# Mutating a minibinder against a MerR-like DNA binding protein

Target, a MerR-like DNA binding protein from Desulfobotulus: MQPLRIVSRELDIPVPTLHSWIRSGRLSSEKSPGGERLVSADEVRKLPRFLRRSAKPPIPDEDAADMREAMRLTGWQPTTINKKAVRNEIRSCITFGGRRLFSRQELLEIQQRQGKARERAKILHRGQKKCACCGRQPVAPGLRMLCRGCYLKGDERGEV

Starting binder, 74 residues: MLSKELKELKKAHKEARKRYKKKVKEYGDEDLKERFFNYTQLVTQLERNYKKNGSLSENDKIEVDYLKFQLARI

Structure prediction before any mutation:
Amino acid sequence: MQPLRIVSRELDIPVPTLHSWIRSGRLSSEKSPGGERLVSADEVRKLPRFLRRSAKPPIPDEDAADMREAMRLTGWQPTTINKKAVRNEIRSCITFGGRRLFSRQELLEIQQRQGKARERAKILHRGQKKCACCGRQPVAPGLRMLCRGCYLKGDERGEV
Amino acid sequence: MLSKELKELKKAHKEARKRYKKKVKEYGDEDLKERFFNYTQLVTQLERNYKKNGSLSENDKIEVDYLKFQLARI
Repeated sequence: MQPLRIVSRELDIPVPTLHSWIRSGRLSSEKSPGGERLVSADEVRKLPRFLRRSAKPPIPDEDAADMREAMRLTGWQPTTINKKAVRNEIRSCITFGGRRLFSRQELLEIQQRQGKARERAKILHRGQKKCACCGRQPVAPGLRMLCRGCYLKGDERGEV
Repeated sequence: MLSKELKELKKAHKEARKRYKKKVKEYGDEDLKERFFNYTQLVTQLERNYKKNGSLSENDKIEVDYLKFQLARI
């Protein structure tokens, strides 16, 4: 048996919302000798955590990440994460407390894809600029068109 | 035309935005910013769905009442 304060904190459901559900019969409760409303573990397990307009299926509690964790895993700012959530580019649910939760598994996959994209960009960048003379060596630092070898051997008056 | 329920919700949202701007200016409350953003999105979605469907479902009316309550407490 748990007080409404504890249920509210653990599930991010406002206490007045829990009272409304008790009054309507959606949530069973008992009064303690001190007058505090108590809810059984079975009733707590049945409570909806998310509003109906949230992602379906709902994000399981063990997979739920908050905004701070989403920022840490993706490196994105809250504005970017919110835009992606609104556009359904990432999966999210809104609690009855008005906070957004995300799938940790999906965020980890995004993190992995970001890592692969950065590595691919490094490989592409290393190979982009080739010597205009030989076509095989990278352009040397400070030389606009030539690798160091061709620059040192060749006639600098030459254009490629 | 919007329904009576949506007109009331949009009025509650407008009044809550005034209180929200004052609180954020005074304290920089990041938690309030997150909650207000989400409430605004939900209000917008309800309005969009009403315009598309021509009516509010029973579940939509429950969400309207929920949002009116949350916005009033900002």

The binder's second helix lies against target Asn82, Val86 and the Ile94–Arg100 stretch, and its third against target Pro16, Leu51–Arg53 and Phe96. Residues belong to the binder unless marked as the target's. All structures and outcomes here are computed, not measured.

## Step 1

Gln41 touches target Val86 and hydrogen-bonds to target Arg100, while Ile62 has no steady contact. What do Gln41Glu and Ile62Phe do?

They are predicted to improve binding, and this design becomes the running best. Glu41 forms a salt bridge with target Arg100, and Phe62 reaches target Phe96. Charge pairing, aromatic packing or both could be responsible.

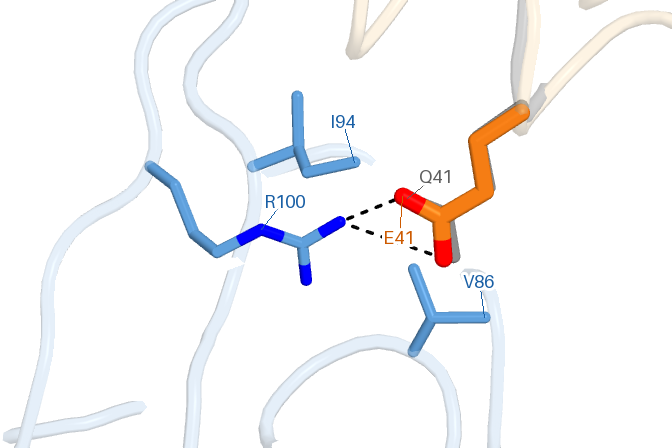
Gln41Glu near target Val86, Ile94 and Arg100, with the old side chain gray, the new one orange and target residues blue. Each close-up shows one of several predicted models, with close polar atoms joined by dashes; some don't hold up in repeat predictions, and the text doesn't count them.

## Step 2

Phe37 rests on target Asn82 and Val86, and Glu63 pairs with target Arg53. Tyr66 touches target Leu51 and Phe96, hydrogen-bonding to the latter's backbone. How do Phe37His, Glu63Asp and Tyr66Met fare?

The modelled interaction gets weaker. Asp63 keeps the salt bridge, but the more polar His37 loses contact and Met66 lacks the hydrogen-bonding hydroxyl. Either loss could matter.

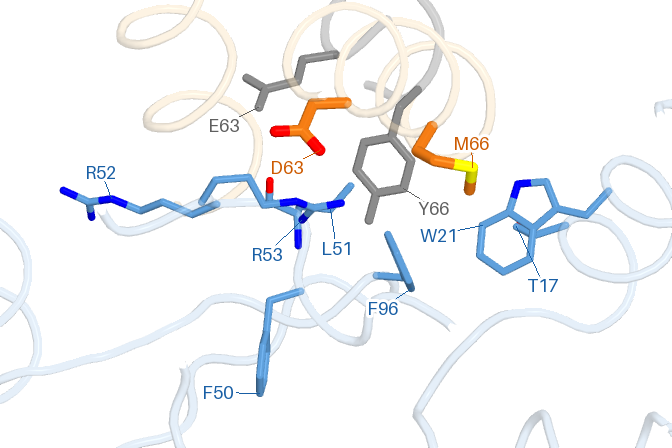
Tyr66Met and Glu63Asp near target Trp21, Leu51, Arg53 and Phe96.

## Step 3

Glu34 lies against target Arg99 and hydrogen-bonds to target Arg100's backbone; Leu42 touches target Ile94; Glu63 pairs with target Arg53. What follows from Glu34Leu, Leu42Lys and Glu63Lys?

Predicted binding is greatly impaired, and the binder cannot be placed reliably. Trading acids for added positive charge probably suits this arginine-rich surface poorly.

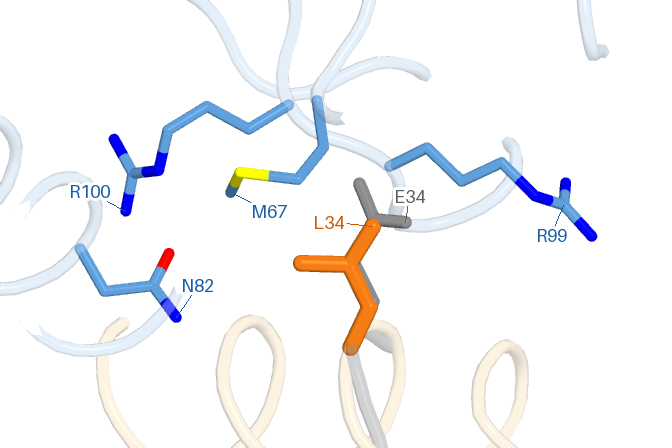
Glu34Leu overlaid on the earlier pose, near target Arg99 and Arg100.

## Step 4

Glu34 meets target Arg99 and Arg100, Leu42 target Ile94, and Phe69 target Pro16. What about Glu34Leu, Leu42Tyr and Phe69Leu?

This variant is expected to be a far weaker binder, with no dependable docking. Leucine cannot make Glu34's side-chain hydrogen bond, and tyrosine may crowd position 42, though neither effect is isolated.

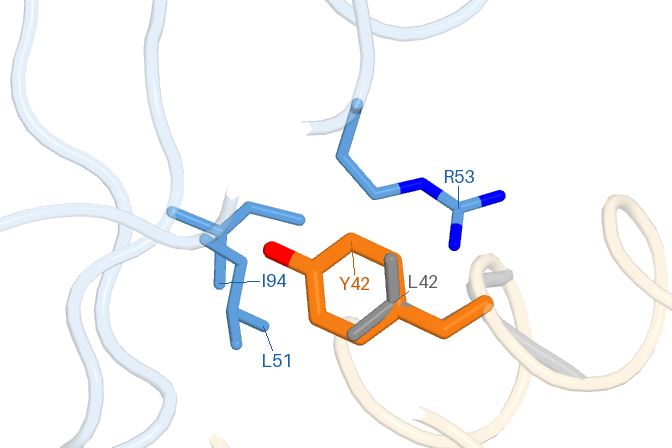
Leu42Tyr overlaid on the earlier pose, near target Leu51, Arg53 and Ile94.

## Step 5

Asn38 touches target Ile94 and hydrogen-bonds to target Gly98's backbone. Glu41 pairs with target Arg100, and Tyr66 bonds to target Phe96. What do Asn38Asp, Glu41Ala and Tyr66Phe bring?

The modelled interaction gets much weaker, leaving the binder's position uncertain. Removing an amide donor, a carboxylate and a hydroxyl together probably strips away polar anchoring.

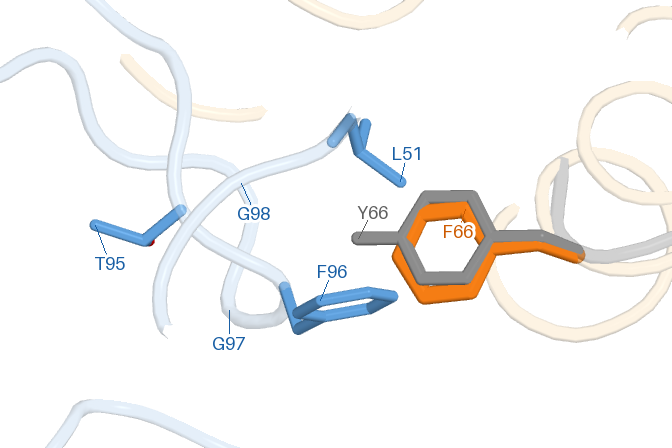
Tyr66Phe overlaid on the earlier pose, near target Leu51, Phe96 and Gly97.

## Step 6

Glu34, Phe37 and Glu41 together cover target Asn82, Val86, Arg99 and Arg100. How does the binder respond to Glu34Arg, Phe37Met and Glu41Asn?

These mutations are predicted to impair binding. The binder shifts, and none of the new residues holds a steady contact. Arg34 may be repelled by the target's arginines, while Asn41 cannot form a salt bridge.

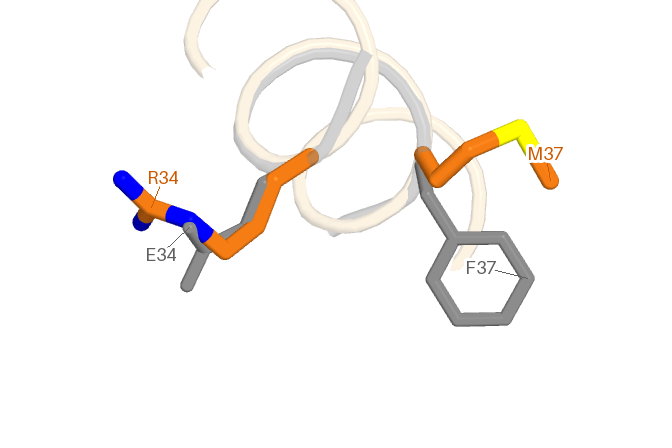
Glu34Arg and Phe37Met, with the old binder overlaid on the new pose and no target residue close enough to draw.

## Step 7

Tyr66 sits against target Leu51 and Phe96, and Gln70 grazes target Pro14. What happens with Tyr66Thr and Gln70Asn?

A weaker binder is expected. Thr66 keeps the same neighbours, but the hydrogen bond to target Phe96's backbone passes to Asn70. That bond apparently cannot make up for losing the large ring.

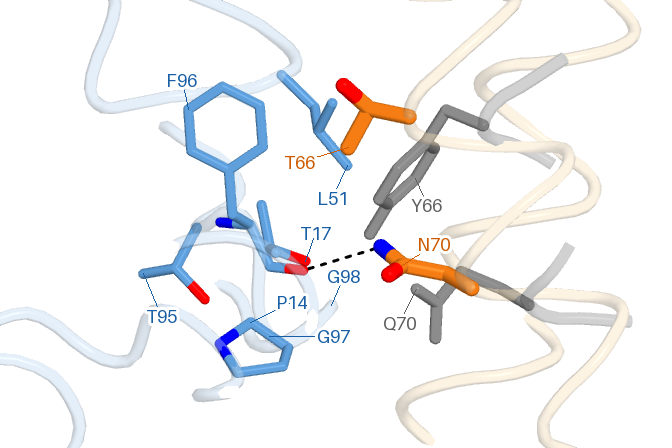
Tyr66Thr and Gln70Asn near target Pro14, Leu51 and Phe96.

## Step 8

Phe37 contacts target Asn82 and Val86, and Glu41 contacts target Val86 and Arg100. What comes of Phe37Tyr and Glu41Asp?

Predicted binding is about the same, and the running best stays. Both replacements keep their partners, including the salt bridge, suggesting that a ring at 37 and an acid at 41 matter more than their exact identities.

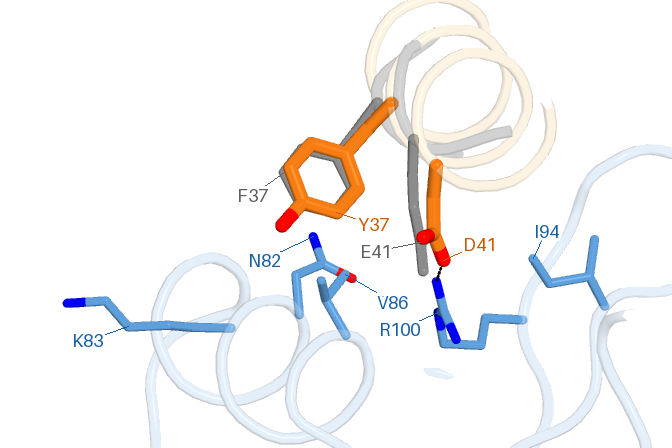
Glu41Asp and Phe37Tyr near target Asn82, Val86 and Arg100.

## Step 9

Lys7 has no steady contact, Glu63 pairs with target Arg53, and Gln70 brushes target Pro14. Where do Lys7Arg, Glu63Ile and Gln70Asn lead?

The modelled interaction gets stronger, and these mutations join the running best. Ile63 trades the salt bridge for hydrophobic contact with target Leu51. Arg7 still lacks a partner, and Asn70 only skims target Thr17.

Elsewhere, Glu5 gains a salt bridge with target Arg26 and Glu41 with target Arg52, while Phe62 leaves target Phe96. The gain may reflect this wider rearrangement, and no single mutation can be credited.

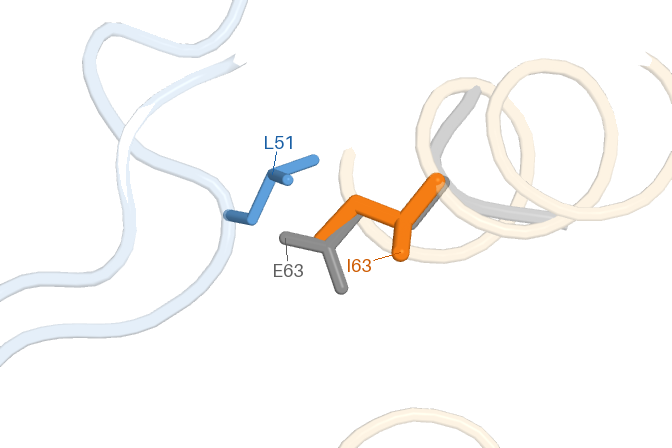
Glu63Ile near target Leu51, with the old binder overlaid on the new pose.

## Step 10

Lys61 now lies against the like-charged target Arg26. Tyr66 touches target Thr17, Leu51 and Phe96, retaining its hydrogen bond. What do Lys61Leu and Tyr66Thr do?

Binding is predicted to be impaired. Leu61 loses contact, and Thr66 gives up target Thr17 and the hydrogen bond. Any relief of charge repulsion seems to be outweighed.

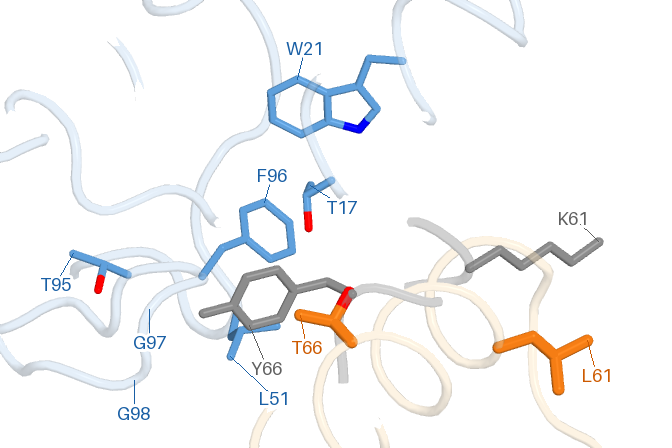
Tyr66Thr and Lys61Leu near target Thr17, Leu51 and Phe96.

## Step 11

Met1 has no steady partner, Tyr66 meets target Thr17, Leu51 and Phe96, and Arg73 grazes target Pro16. How do Met1Ser, Tyr66Thr and Arg73His fare?

The result is expected to be a weaker binder. Thr66 hydrogen-bonds to target Trp21 and His73 settles on target Pro16, but these gains apparently fall short of tyrosine's broader reach.

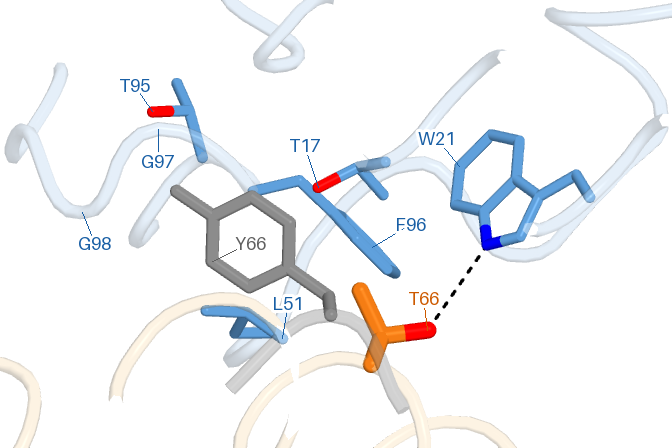
Tyr66Thr near target Thr17, Trp21, Leu51 and Phe96.

## Step 12

Glu5 pairs with target Arg26, Glu34 meets target Arg99 and Arg100, and Tyr39 skims target Gly97 and Gly98. What follows from Glu5Asn, Glu34Ala and Tyr39Asn?

The modelled interaction gets far weaker. The binder moves, all the mutated positions lose contact, and Asp31's salt bridge with target Arg99 breaks. Removing the acids probably loosens separate parts of the interface at once.

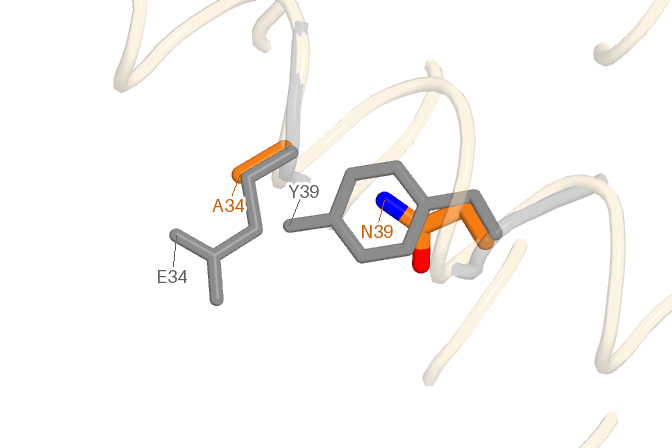
Glu34Ala and Tyr39Asn, with the old binder overlaid on the new pose and no target residue within drawing range.

## Step 13

Lys33 has no steady contact, whereas Tyr66 spans target Thr17, Leu51 and Phe96. What about Lys33Met with Tyr66Thr?

The pair is predicted to impair binding. Met33 also lacks a partner, so the likelier cause is Thr66, which reaches neither target Thr17 nor the backbone hydrogen bond with target Phe96.

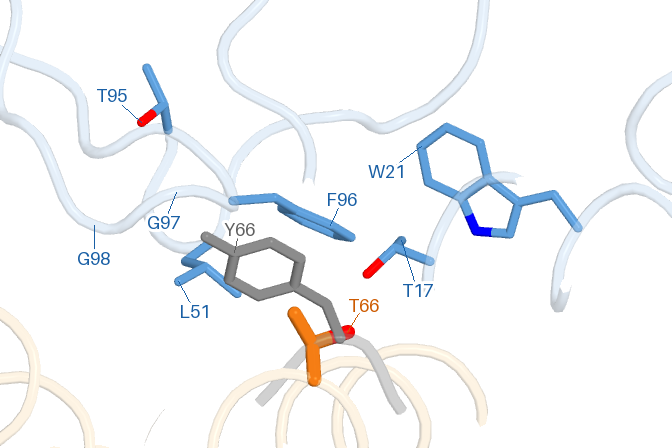
Tyr66Thr beside target Thr17, Leu51 and Phe96.

## Step 14

Asp65 hydrogen-bonds to target Ser24 and forms a salt bridge with target Arg26. Phe69 rests on target Pro16 and Ser20. What do Asp65Glu and Phe69Val change?

The modelled interaction weakens, and neither new residue keeps steady contact. Valine is probably too short, while glutamate may be too long for aspartate's polar fit.

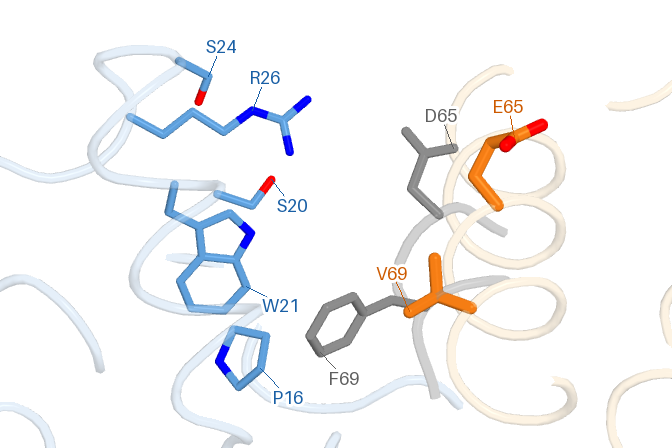
Asp65Glu and Phe69Val near target Pro16, Ser20, Ser24 and Arg26.

## Step 15

Asn59 brushes target Pro48, Asp65 holds target Ser24 and Arg26, and Arg73 brushes target Pro16. What results from Asn59Glu, Asp65Glu and Arg73His?

This design is expected to bind more weakly. Glu59 gains contact with target Arg52 and a hydrogen bond to target Arg53's backbone, but Glu65 and His73 have no steady partners. Losing Asp65's interactions plausibly dominates.

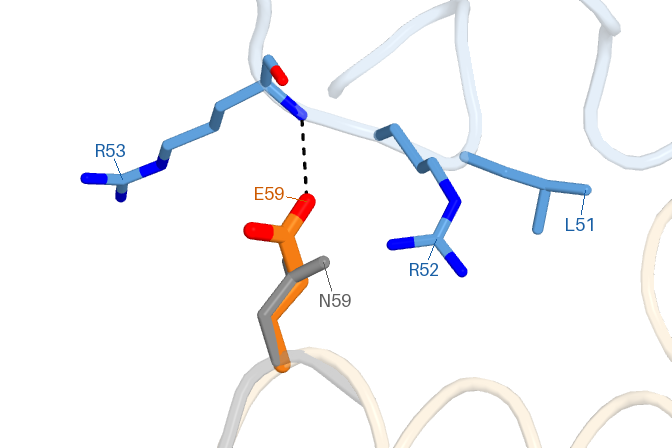
Asn59Glu near target Leu51, Arg52 and Arg53, with the old binder overlaid on the new pose.

## Step 16

Phe37 covers target Asn82 and Val86, and Asp65 engages target Ser24 and Arg26. How do Phe37Met and Asp65Glu turn out?

They are predicted to impair binding severely. Met37 retains only target Asn82, and Glu65 again loses contact despite its unchanged charge. Loosening both contacting helices together may explain the size of the drop.

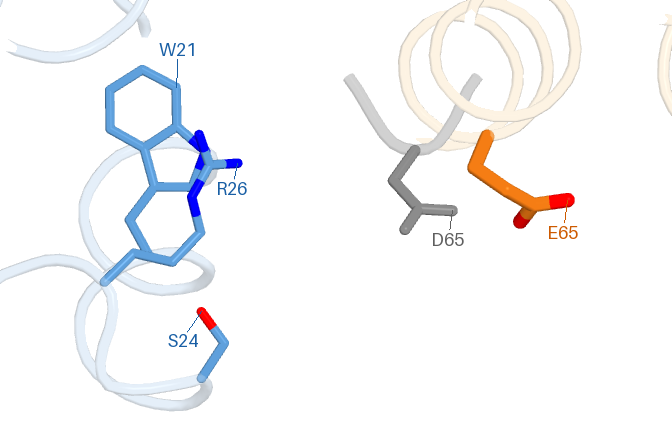
Asp65Glu near target Trp21, Ser24 and Arg26.

## Step 17

Glu34 meets target Arg99 and Arg100, while Gln45 lightly touches target Arg52. What happens with Glu34Ala and Gln45Glu?

A much weaker binder is expected. Glu45 only grazes target Arg52 and Arg53. Ala34 loses contact and Asp31's salt bridge disappears, suggesting that Glu34 steadies this end of the helix.

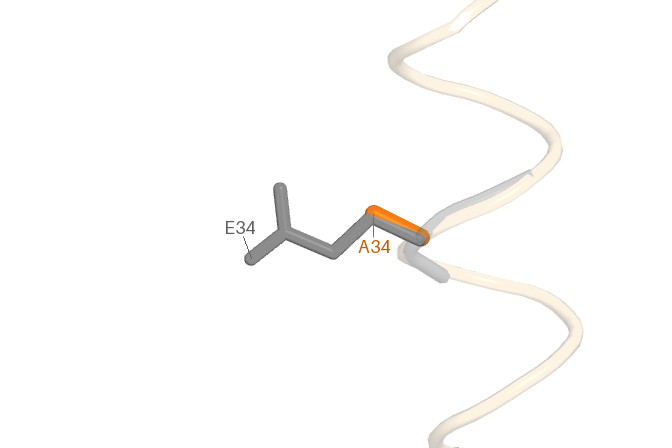
Glu34Ala, with the old binder overlaid on the new pose and no target residue near enough to show.

## What the target wants

The overall best comes from step 9 and carries Lys7Arg, Gln41Glu, Ile62Phe, Glu63Ile and Gln70Asn. It is predicted to bind far more strongly than the start, with a confidently modelled interface.

Final binder: MLSKELRELKKAHKEARKRYKKKVKEYGDEDLKERFFNYTELVTQLERNYKKNGSLSENDKFIVDYLKFNLARI

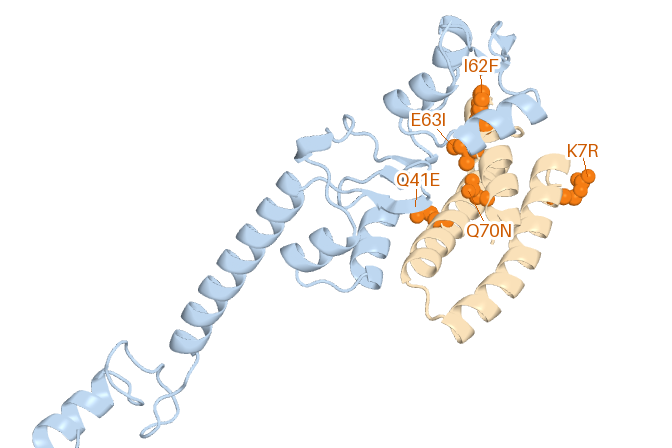
The final complex, with the target pale blue, the binder pale orange and side chains that differ from the start as orange spheres.

Since mutations came in groups, preferences at single positions are inferences. The predictions favor well-placed acids facing the target's arginines: Asp31 and Glu34 by target Arg99, an acid at 41 by target Arg100, and Glu5 and the short Asp65 by target Arg26. Asn38 adds an amide that bonds to target Gly98's backbone.

They also favor nonpolar packing: phenylalanine or tyrosine at 37 on target Val86, Leu42 on target Ile94, Ile63 on target Leu51, and Phe69 on target Pro16. Phe62 sits among target Trp21, Leu47 and Pro48, while Tyr66 offers target Phe96 both a ring and a hydroxyl.

The changes to avoid, going by the predictions, are replacing Glu34 with a nonpolar or basic residue, lengthening Asp65, giving up the large rings at 37, 66 or 69, and putting positive charge at 42 and 63.